Biochemist: The target is a phage tail assembly protein from Eubacteriales, and the binder is a nanobody.

Target sequence: MQKIKINGKEYNISFNFGVIKRVTKECNCTTPEMIAKLSEGDLDIISSVLYHGIKPNHPDFEQKEVDALSLVELFASFNTIGQLMNNSMPKADTSKKTPKKKK

Starting nanobody: DVQLVESGGGLVQAGGSLRLSCAASGFTIRSSILYWGRQAPGKGREWVSGILEKEGNTAYASSVKGRFTISRDNAKNTLYLQMNNLKPEDTALYYCARSGPRNGRYGDYWGQGTQVTVSS

In silico complex, binder last:
Amino acid sequence: MQKIKINGKEYNISFNFGVIKRVTKECNCTTPEMIAKLSEGDLDIISSVLYHGIKPNHPDFEQKEVDALSLVELFASFNTIGQLMNNSMPKADTSKKTPKKKK
Amino acid sequence: DVQLVESGGGLVQAGGSLRLSCAASGFTIRSSILYWGRQAPGKGREWVSGILEKEGNTAYASSVKGRFTISRDNAKNTLYLQMNNLKPEDTALYYCARSGPRNGRYGDYWGQGTQVTVSS
């Protein structure tokens, strides 16, 4: 579980089995397709992950809070989403040299 | 093989303009989270501007807003940064970056950068 700031307020966000299940059902896609869409910056998928990731921890949280994100906050959210994905994935694959992530 | 190659840097006088290019290979920029960052001597890396899937989904650091414009040409798989009204404090190594998964891990991947030097 990580913290994320939405419209100046801090929320707890999770990315567990339940979140993946709800997001993939909402996008009518497979888990690999959901992950690919996240990596592409697909706004519908990002919105779905934010909503379903926050809602269980904050029952009063509404979709309109996600819809009101500024673009700067949206770009900041990618770091948090990346950390959530890394905690859910089985392994790291990193190149430590610059440019980062070449073989 | 994923590569990002920046170009277009150089020496320019204050008030001048430069256009940076970032040629991408090994992935499609249309489907990627992309941004420009910069690093001044002796300082940490600073996020400058980011772009998402559609034109109009751009964001800028307050220090460059109104002066810099990020764009991309999907046919050329190239990201651009138009820099106008340059100031000495814009002097830095500029790099383009991709945020996303690579081999099961999420993280940033960036090129070697291109030097921009703004003289008074």
């Amino acid at each position: 579980m990580q913290k994320i700031k939405i419209n100046g307020k801090e929320y707890n966000i999770s990315f567990n089995f339940g979140v993946i299940k709800r997001v993939t059902k909402e996008c009518n896609c497979t888990t690999p397709e959901m992950i690919a869409k996240l990596s592409e910056g697909d706004l519908d998928i990002i919105s779905s992950v934010l909503y379903h990731g926050i809602k269980p921890n904050h029952p009063d949280f509404e979709q309109k809070e996600v819809d009101a994100l500024s673009l700067v906050e949206l770009f900041a959210s990618f770091n948090t989403i990346g950390q959530l994905m890394n905690n859910s994935m089985p392994k790291a694959d990193t190149s430590k040299k610059t440019p980062k992530k070449k073989k | 093989d994923v590569q990002l190659v920046e170009s277009g840097g150089g020496l320019v006088q204050a008030g001048g303009s430069l256009r940076l290019s970032c040629a991408a290979s090994g992935f499609t920029i249309r489907s990627s989270i992309l941004y420009w960052g910069r690093q001044a001597p002796g300082k940490g890396r600073e996020w400058v501007s980011g772009i998402l899937e559609k034109e109009g989904n751009t964001a800028y650091a307050s220090s460059v807003k109104g002066r810099f414009t990020i764009s991309r040409d999907n046919a050329k798989n190239t990201l651009y940064l138009q820099m106008n009204n340059l100031k000495p404090e814009d002097t830095a190594l500029y790099y383009c970056a991709r945020s996303g998964p690579r081999n099961g891990r999420y993280g940033d991947y960036w090129g070697q950068g291109t030097q921009v030097t703004v003289s008074s």

How does it sit on the target?

Structural biologist: The structures and binding effects here are all computed estimates that experiments would have to confirm. Numbering runs sequentially along each chain, without an antibody scheme.

The site is mostly helical. The nanobody's framework W47 and CDR2 residues L52 and A59 cover a hydrophobic patch of target L71, V72, F75 and F78. In CDR1, I33 lies against target S39, E40, G41 and F78, while E53 in CDR2 sits near target D42. In CDR3, P101 meets target S39, Y106 rests on target G82 and M85, and both R105 and Y106 hydrogen-bond to target N86.

Biochemist: How does R102→K + G104→A in the nanobody alter the interaction?

Structural biologist: The predicted interaction is greatly diminished. In CDR3, R102 has no lasting contact and G104 only grazes target M89. The variant cannot be placed confidently. The loop may need glycine's flexibility, but the contacts don't explain the loss.

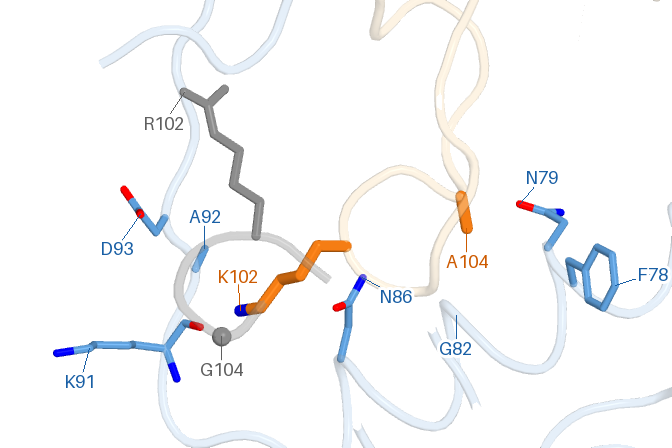
R102→K + G104→A overlaid on the earlier pose near target G82, N86 and K91, with old side chains gray, new ones orange and target residues blue. The close-ups each come from a single predicted structure, whose polar contacts are dashed; the description keeps to bonds found in a majority of the models.

Biochemist: Does I33→T + I51→M weaken the interaction?

Structural biologist: Yes, it is predicted to weaken, and no reliable pose emerges. I33 spans target S39 to G41 and F78, whereas I51 in CDR2 just brushes target F75. Smaller, polar threonine may cover that surface less well, though either edit could be responsible.

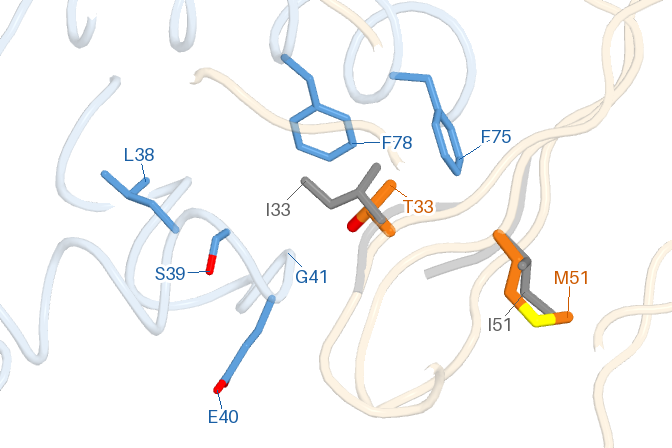
I33→T + I51→M overlaid on the earlier pose, with target S39, E40, F75 and F78.

Biochemist: What happens to binding with G56→A + D108→N?

Structural biologist: Computed binding gets weaker. Neither G56 in CDR2 nor D108 in CDR3 touches the target consistently, and the variant's placement is uncertain, so the contacts offer no explanation.

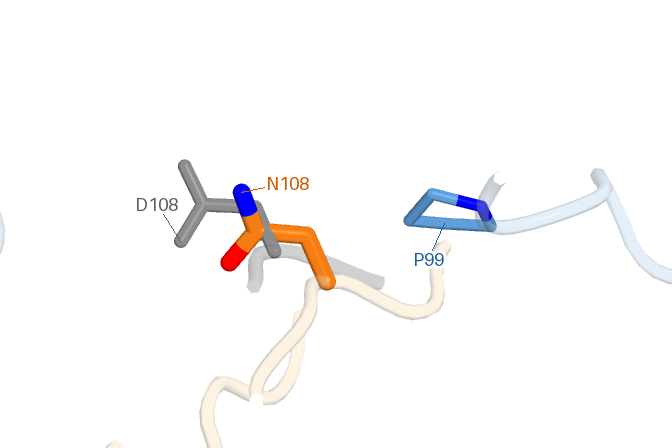
D108→N with target P99.

Biochemist: Is the interaction likely to be reinforced by G50→E + A59→N?

Structural biologist: No, it is expected to be severely undermined. In CDR2, G50 skims target F75 and A59 nestles against target L71, V72 and F75. There is no dependable new pose, but charged or polar groups would plausibly shed water at a cost on this greasy patch.

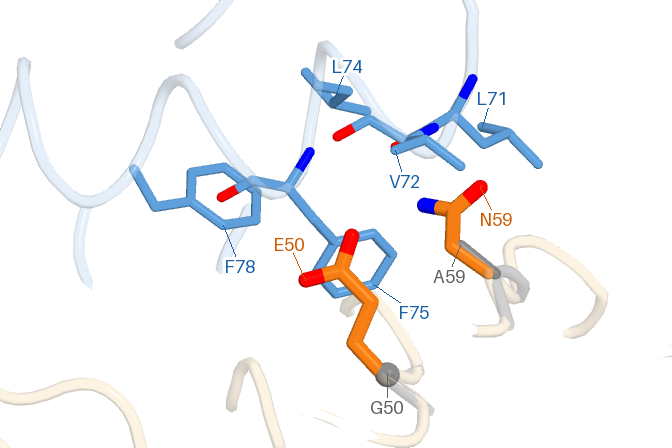
G50→E + A59→N overlaid on the earlier pose, with target L71, V72 and F75.

Biochemist: How does E53→G + Y106→W change the interaction?

Structural biologist: The modelled interaction is greatly enhanced, and this variant becomes the working design. Glycine removes a negative charge beside target D42 and forms a backbone hydrogen bond with target E40. Tryptophan keeps tyrosine's contacts and extends its broader ring to target L38 and S39. Binder L52 gains target G41 and L43, while I33 loses target S39. Reduced repulsion and wider packing may both contribute.

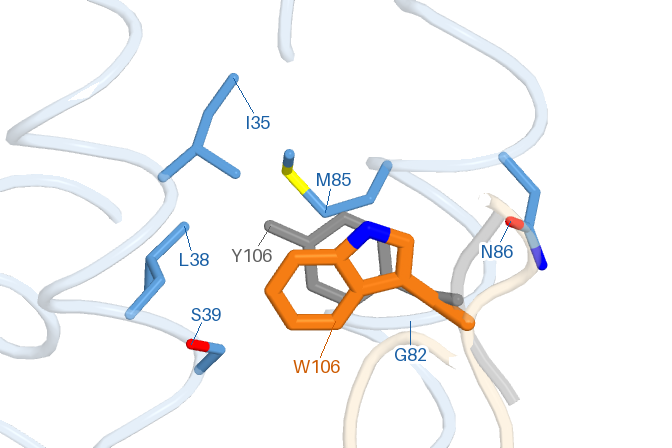
Y106→W among target L38, S39, G82, M85 and N86.

Biochemist: Does G50→T + W106→Y weaken binding?

Structural biologist: Yes, predicted binding falls sharply, with no trustworthy pose. Tyrosine presumably gives up tryptophan's reach to target L38 and S39, while threonine adds a branched side chain near target F75. Their effects can't be separated.

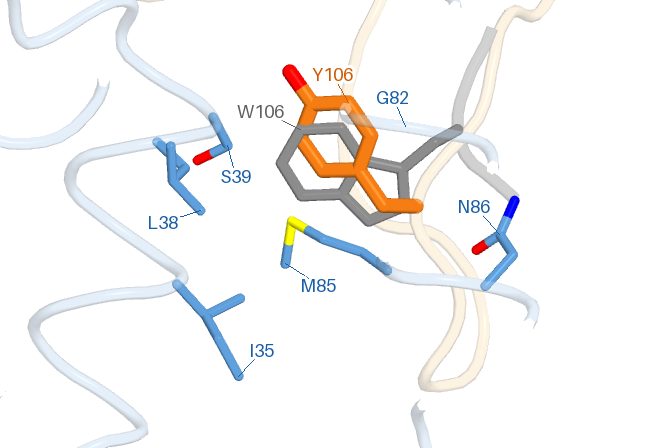
W106→Y beside target L38, S39, G82 and M85.

Biochemist: What happens if we go with N57→T + P101→N?

Structural biologist: Predicted binding improves, and both edits join the working design. In CDR2, N57 only skirts target L43 and L71, whereas threonine settles against L71, perhaps helped by its methyl group. N101 trades proline's packing on target S39 for a backbone hydrogen bond to it, and reaches target I35. Binder I33, L52 and W106 gain target S39, L74 and F78, respectively, though L52 loses target L43.

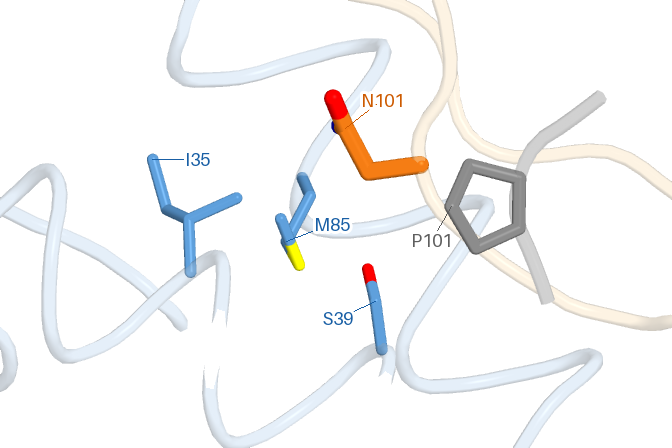
P101→N with target I35, S39 and M85.

Biochemist: Is S31→Y + L52→Y likely to reinforce the interaction?

Structural biologist: No, the prediction is much weaker binding. S31 in CDR1 leans on target E40, and L52 fits among target G41, L74, F75 and F78. Bulky tyrosines may crowd these positions, although the variant has no clear pose to confirm that.

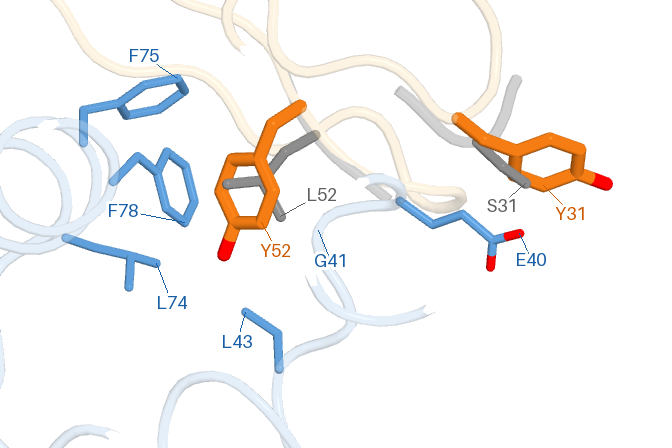
S31→Y + L52→Y near target E40, G41, L74, F75 and F78.

Biochemist: What does G53→D + G107→S do to the interaction?

Structural biologist: The computed interaction is diminished. In the working design, G53 only lightly touches target E40 and G41. Aspartate makes a backbone hydrogen bond to E40, but returning a negative charge to this acidic stretch may outweigh it. Position 107 in CDR3 has no stable contact either way, and binder A59 loses target V72.

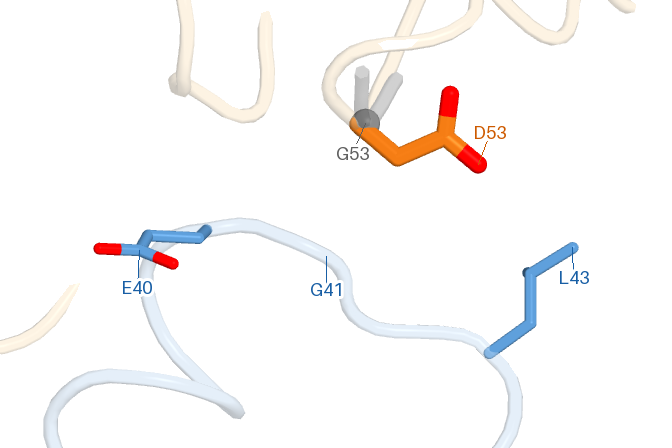
G53→D beside target E40, G41 and L43.

Biochemist: Does A59→W + G104→Q weaken the interaction?

Structural biologist: Yes, a large loss is predicted, and the placement becomes uncertain. Alanine's methyl group already meets target L71, V72 and F75, so tryptophan may be too big. Replacing G104, which grazes target N86, could also strain CDR3.

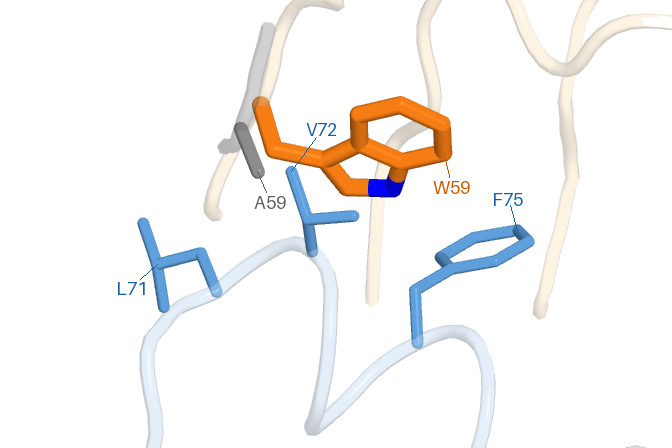
A59→W with target L71, V72 and F75.

Biochemist: What happens to binding with R105→S + Y109→G?

Structural biologist: It is expected to get much weaker. In CDR3, R105 lies against target N86, while the short serine scarcely reaches target N86 and K102. Y109's faint contact with target K101 disappears. Binder L52 and A59 also lose target L74 and V72, respectively, suggesting a shift that spreads beyond the loop.

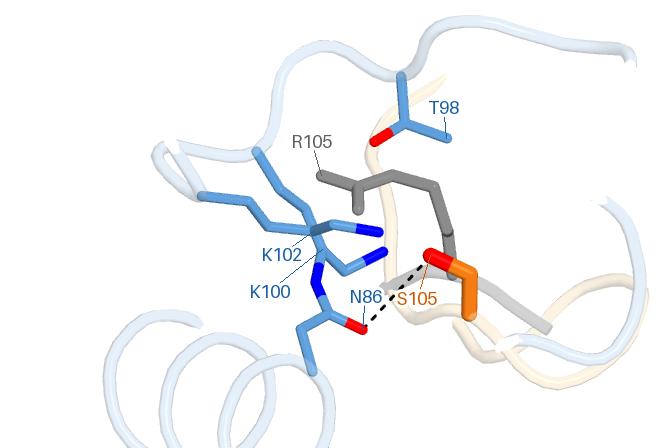
R105→S near target N86 and K102.

Biochemist: Is the interaction likely to be strengthened by N103→Q + W106→G?

Structural biologist: No, it is predicted to suffer badly, leaving no convincing pose. N103 in CDR3 has no regular partner, but W106 contacts target L38, S39, F78, G82 and M85, and hydrogen-bonds to the F78 backbone. Removing that ring is the likelier cause, though it isn't isolated here.

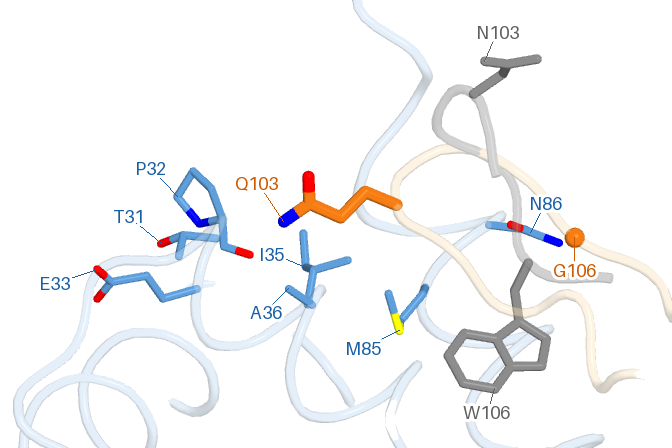
N103→Q + W106→G overlaid on the earlier pose, with target I35, M85 and N86.

Biochemist: How does S32→A + L52→I alter the interaction?

Structural biologist: The modelled interaction is diminished. Position 32 in CDR1 stays at the fringe of target S39 and E40. Isoleucine keeps target G41, F75 and F78 but misses L74, while binder I33 loses target S39 and A59 loses target V72. Leucine and isoleucine differ in branching, so shape may matter here as well as hydrophobicity.

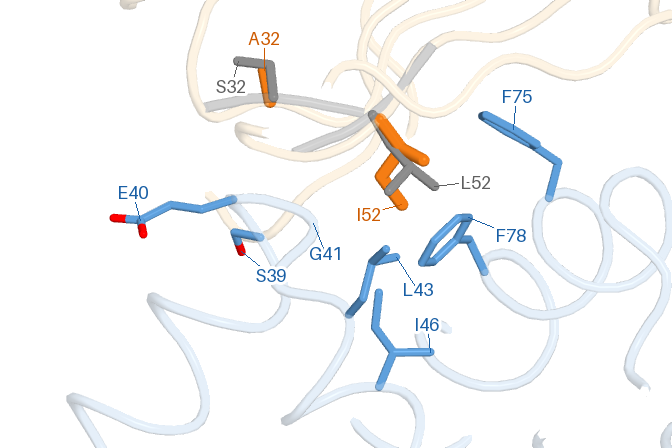
S32→A + L52→I with target S39, E40, G41, F75 and F78.

Biochemist: Does A59→S + D108→E loosen binding?

Structural biologist: Yes, computed binding is far weaker. Serine keeps target L71 and hydrogen-bonds to the backbone of target V72, but gives up packing against V72 and F75. That bond may be poor compensation for the nonpolar contact. E108 also loses aspartate's marginal touch on target N79.

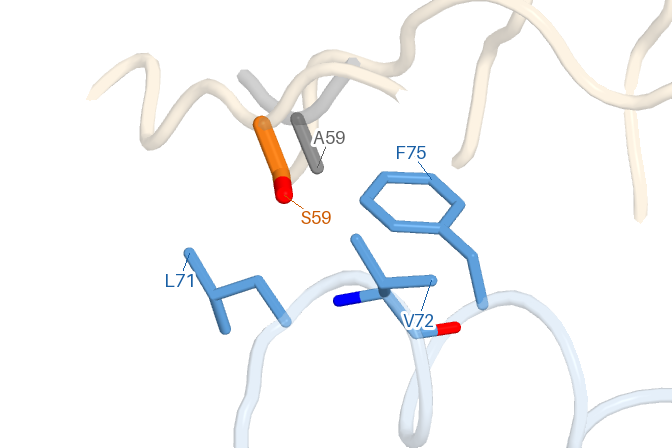
A59→S beside target L71, V72 and F75.

Biochemist: What happens if we take L34→I + W106→Y?

Structural biologist: Predicted binding gets much weaker. Either residue at 34 in CDR1 hardly meets target F75. Tyrosine retains target G82, M85 and the backbone bond to N86, but loses L38, S39 and F78, which points toward the smaller ring as a cause. Binder I33, A59 and N101 also slip from target S39, V72 and I35, respectively, although L52 regains target L43.

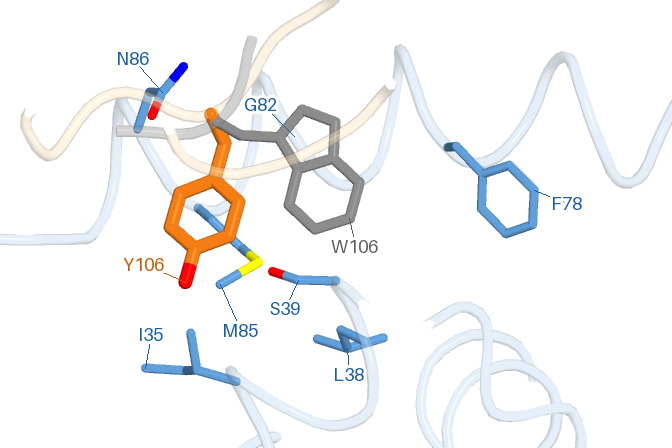
W106→Y among target L38, S39, F78, G82 and M85.

Biochemist: Is L34→D + G100→K likely to reinforce binding?

Structural biologist: No, it is expected to undermine binding heavily, and the pose is unresolved. L34 has only a glancing contact with target F75, as G100 in CDR3 does with target S39. Those contacts explain little; the new charges might disturb the nanobody's own packing or loop shape.

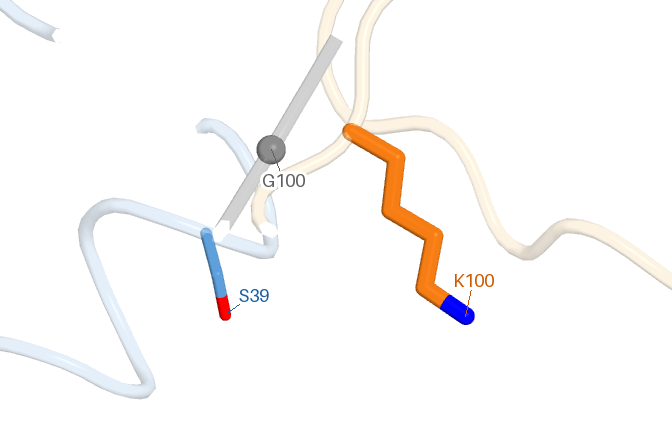
G100→K near target S39.

Biochemist: How does S99→F + N101→P affect the interaction?

Structural biologist: The predicted interaction is enhanced, and this becomes the working design. In CDR3, S99 merely brushes target S39, whereas phenylalanine lies on target F78 and G82, where glycine's lack of a side chain plausibly leaves room for a ring. Proline rests on target S39 again, giving up the backbone bond and target I35. Binder Y35 gains target F75 and L52 gains target L43, while I33 loses target S39 and F75, and W106 stops packing against target F78.

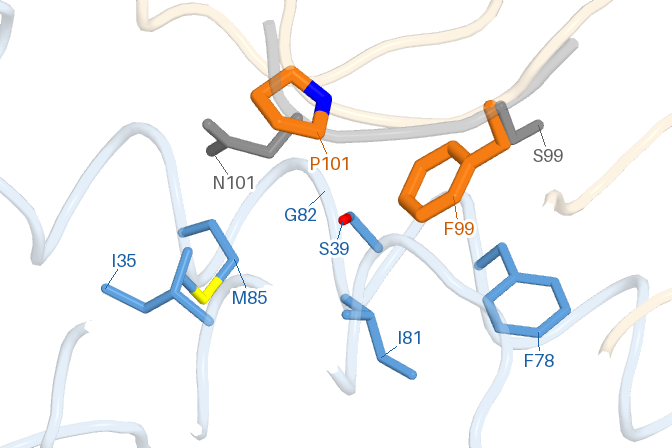
S99→F + N101→P with target I35, S39, F78 and G82.

Biochemist: Does Y35→W + G50→Y weaken the interaction?

Structural biologist: Yes, the computed interaction weakens. Either ring at 35 in CDR1 contacts target F75. Y50 adds packing on target L71 and F75 and a hydrogen bond to the L71 backbone. However, binder L52 loses target L74 and F75, and T57 loses target L71, so the added bulk seems to displace its neighbours.

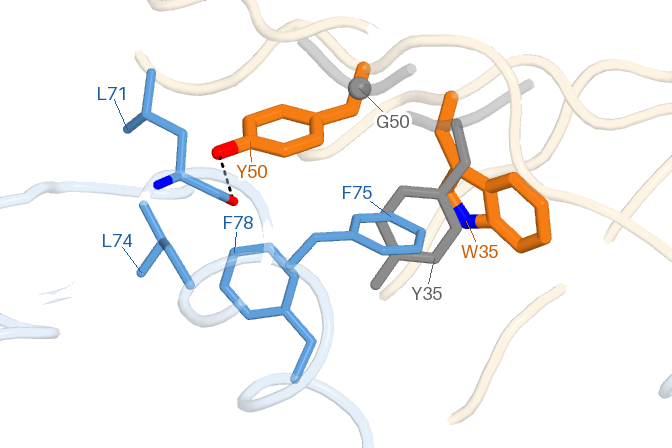
Y35→W + G50→Y beside target L71, L74, F75 and F78.

Biochemist: Which design ranks highest overall?

Structural biologist: The one carrying E53→G + N57→T + S99→F + Y106→W, with proline back at 101. Its interface is confidently modelled, and it is predicted to bind far better than the start.

Its sequence: DVQLVESGGGLVQAGGSLRLSCAASGFTIRSSILYWGRQAPGKGREWVSGILGKEGTTAYASSVKGRFTISRDNAKNTLYLQMNNLKPEDTALYYCARFGPRNGRWGDYWGQGTQVTVSS

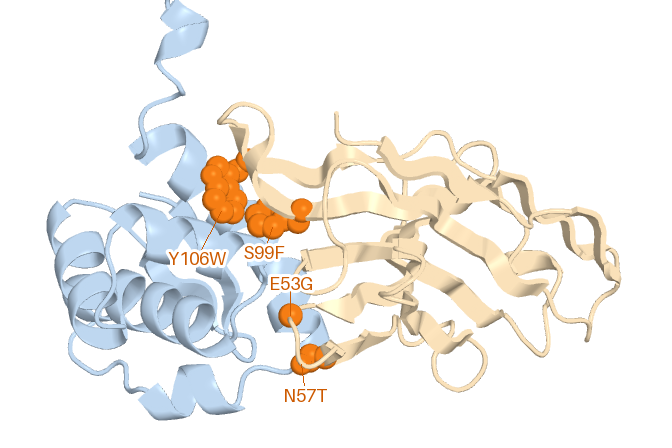
The whole complex, with the target pale blue, the binder pale orange and side chains that differ from the start as orange spheres.

Biochemist: What does this target want from a binder?

Structural biologist: The predictions favor closely fitted nonpolar cover for its helices. In CDR3, that means tryptophan at 106, spanning target I35, L38, S39, G82 and M85 with a backbone bond to N86, and phenylalanine at 99 over target F78 and G82. Around target L71, V72, F75 and F78, they favor leucine at 52, threonine at 57, alanine at 59 and glycine at 50, supported by binder I33, Y35 and W47. Glycine suits position 53 beside the target's acidic E40 and D42, while both proline and asparagine at 101 appear in improved variants.

Because the edits come in pairs, each preference is an inference. The predictions argue against an acid at 53, a smaller residue at 106, polar or bulky replacements at 50 and 59, and reshaping L52. They also favor leaving the rest of CDR3 alone, even where it makes little direct contact with the target.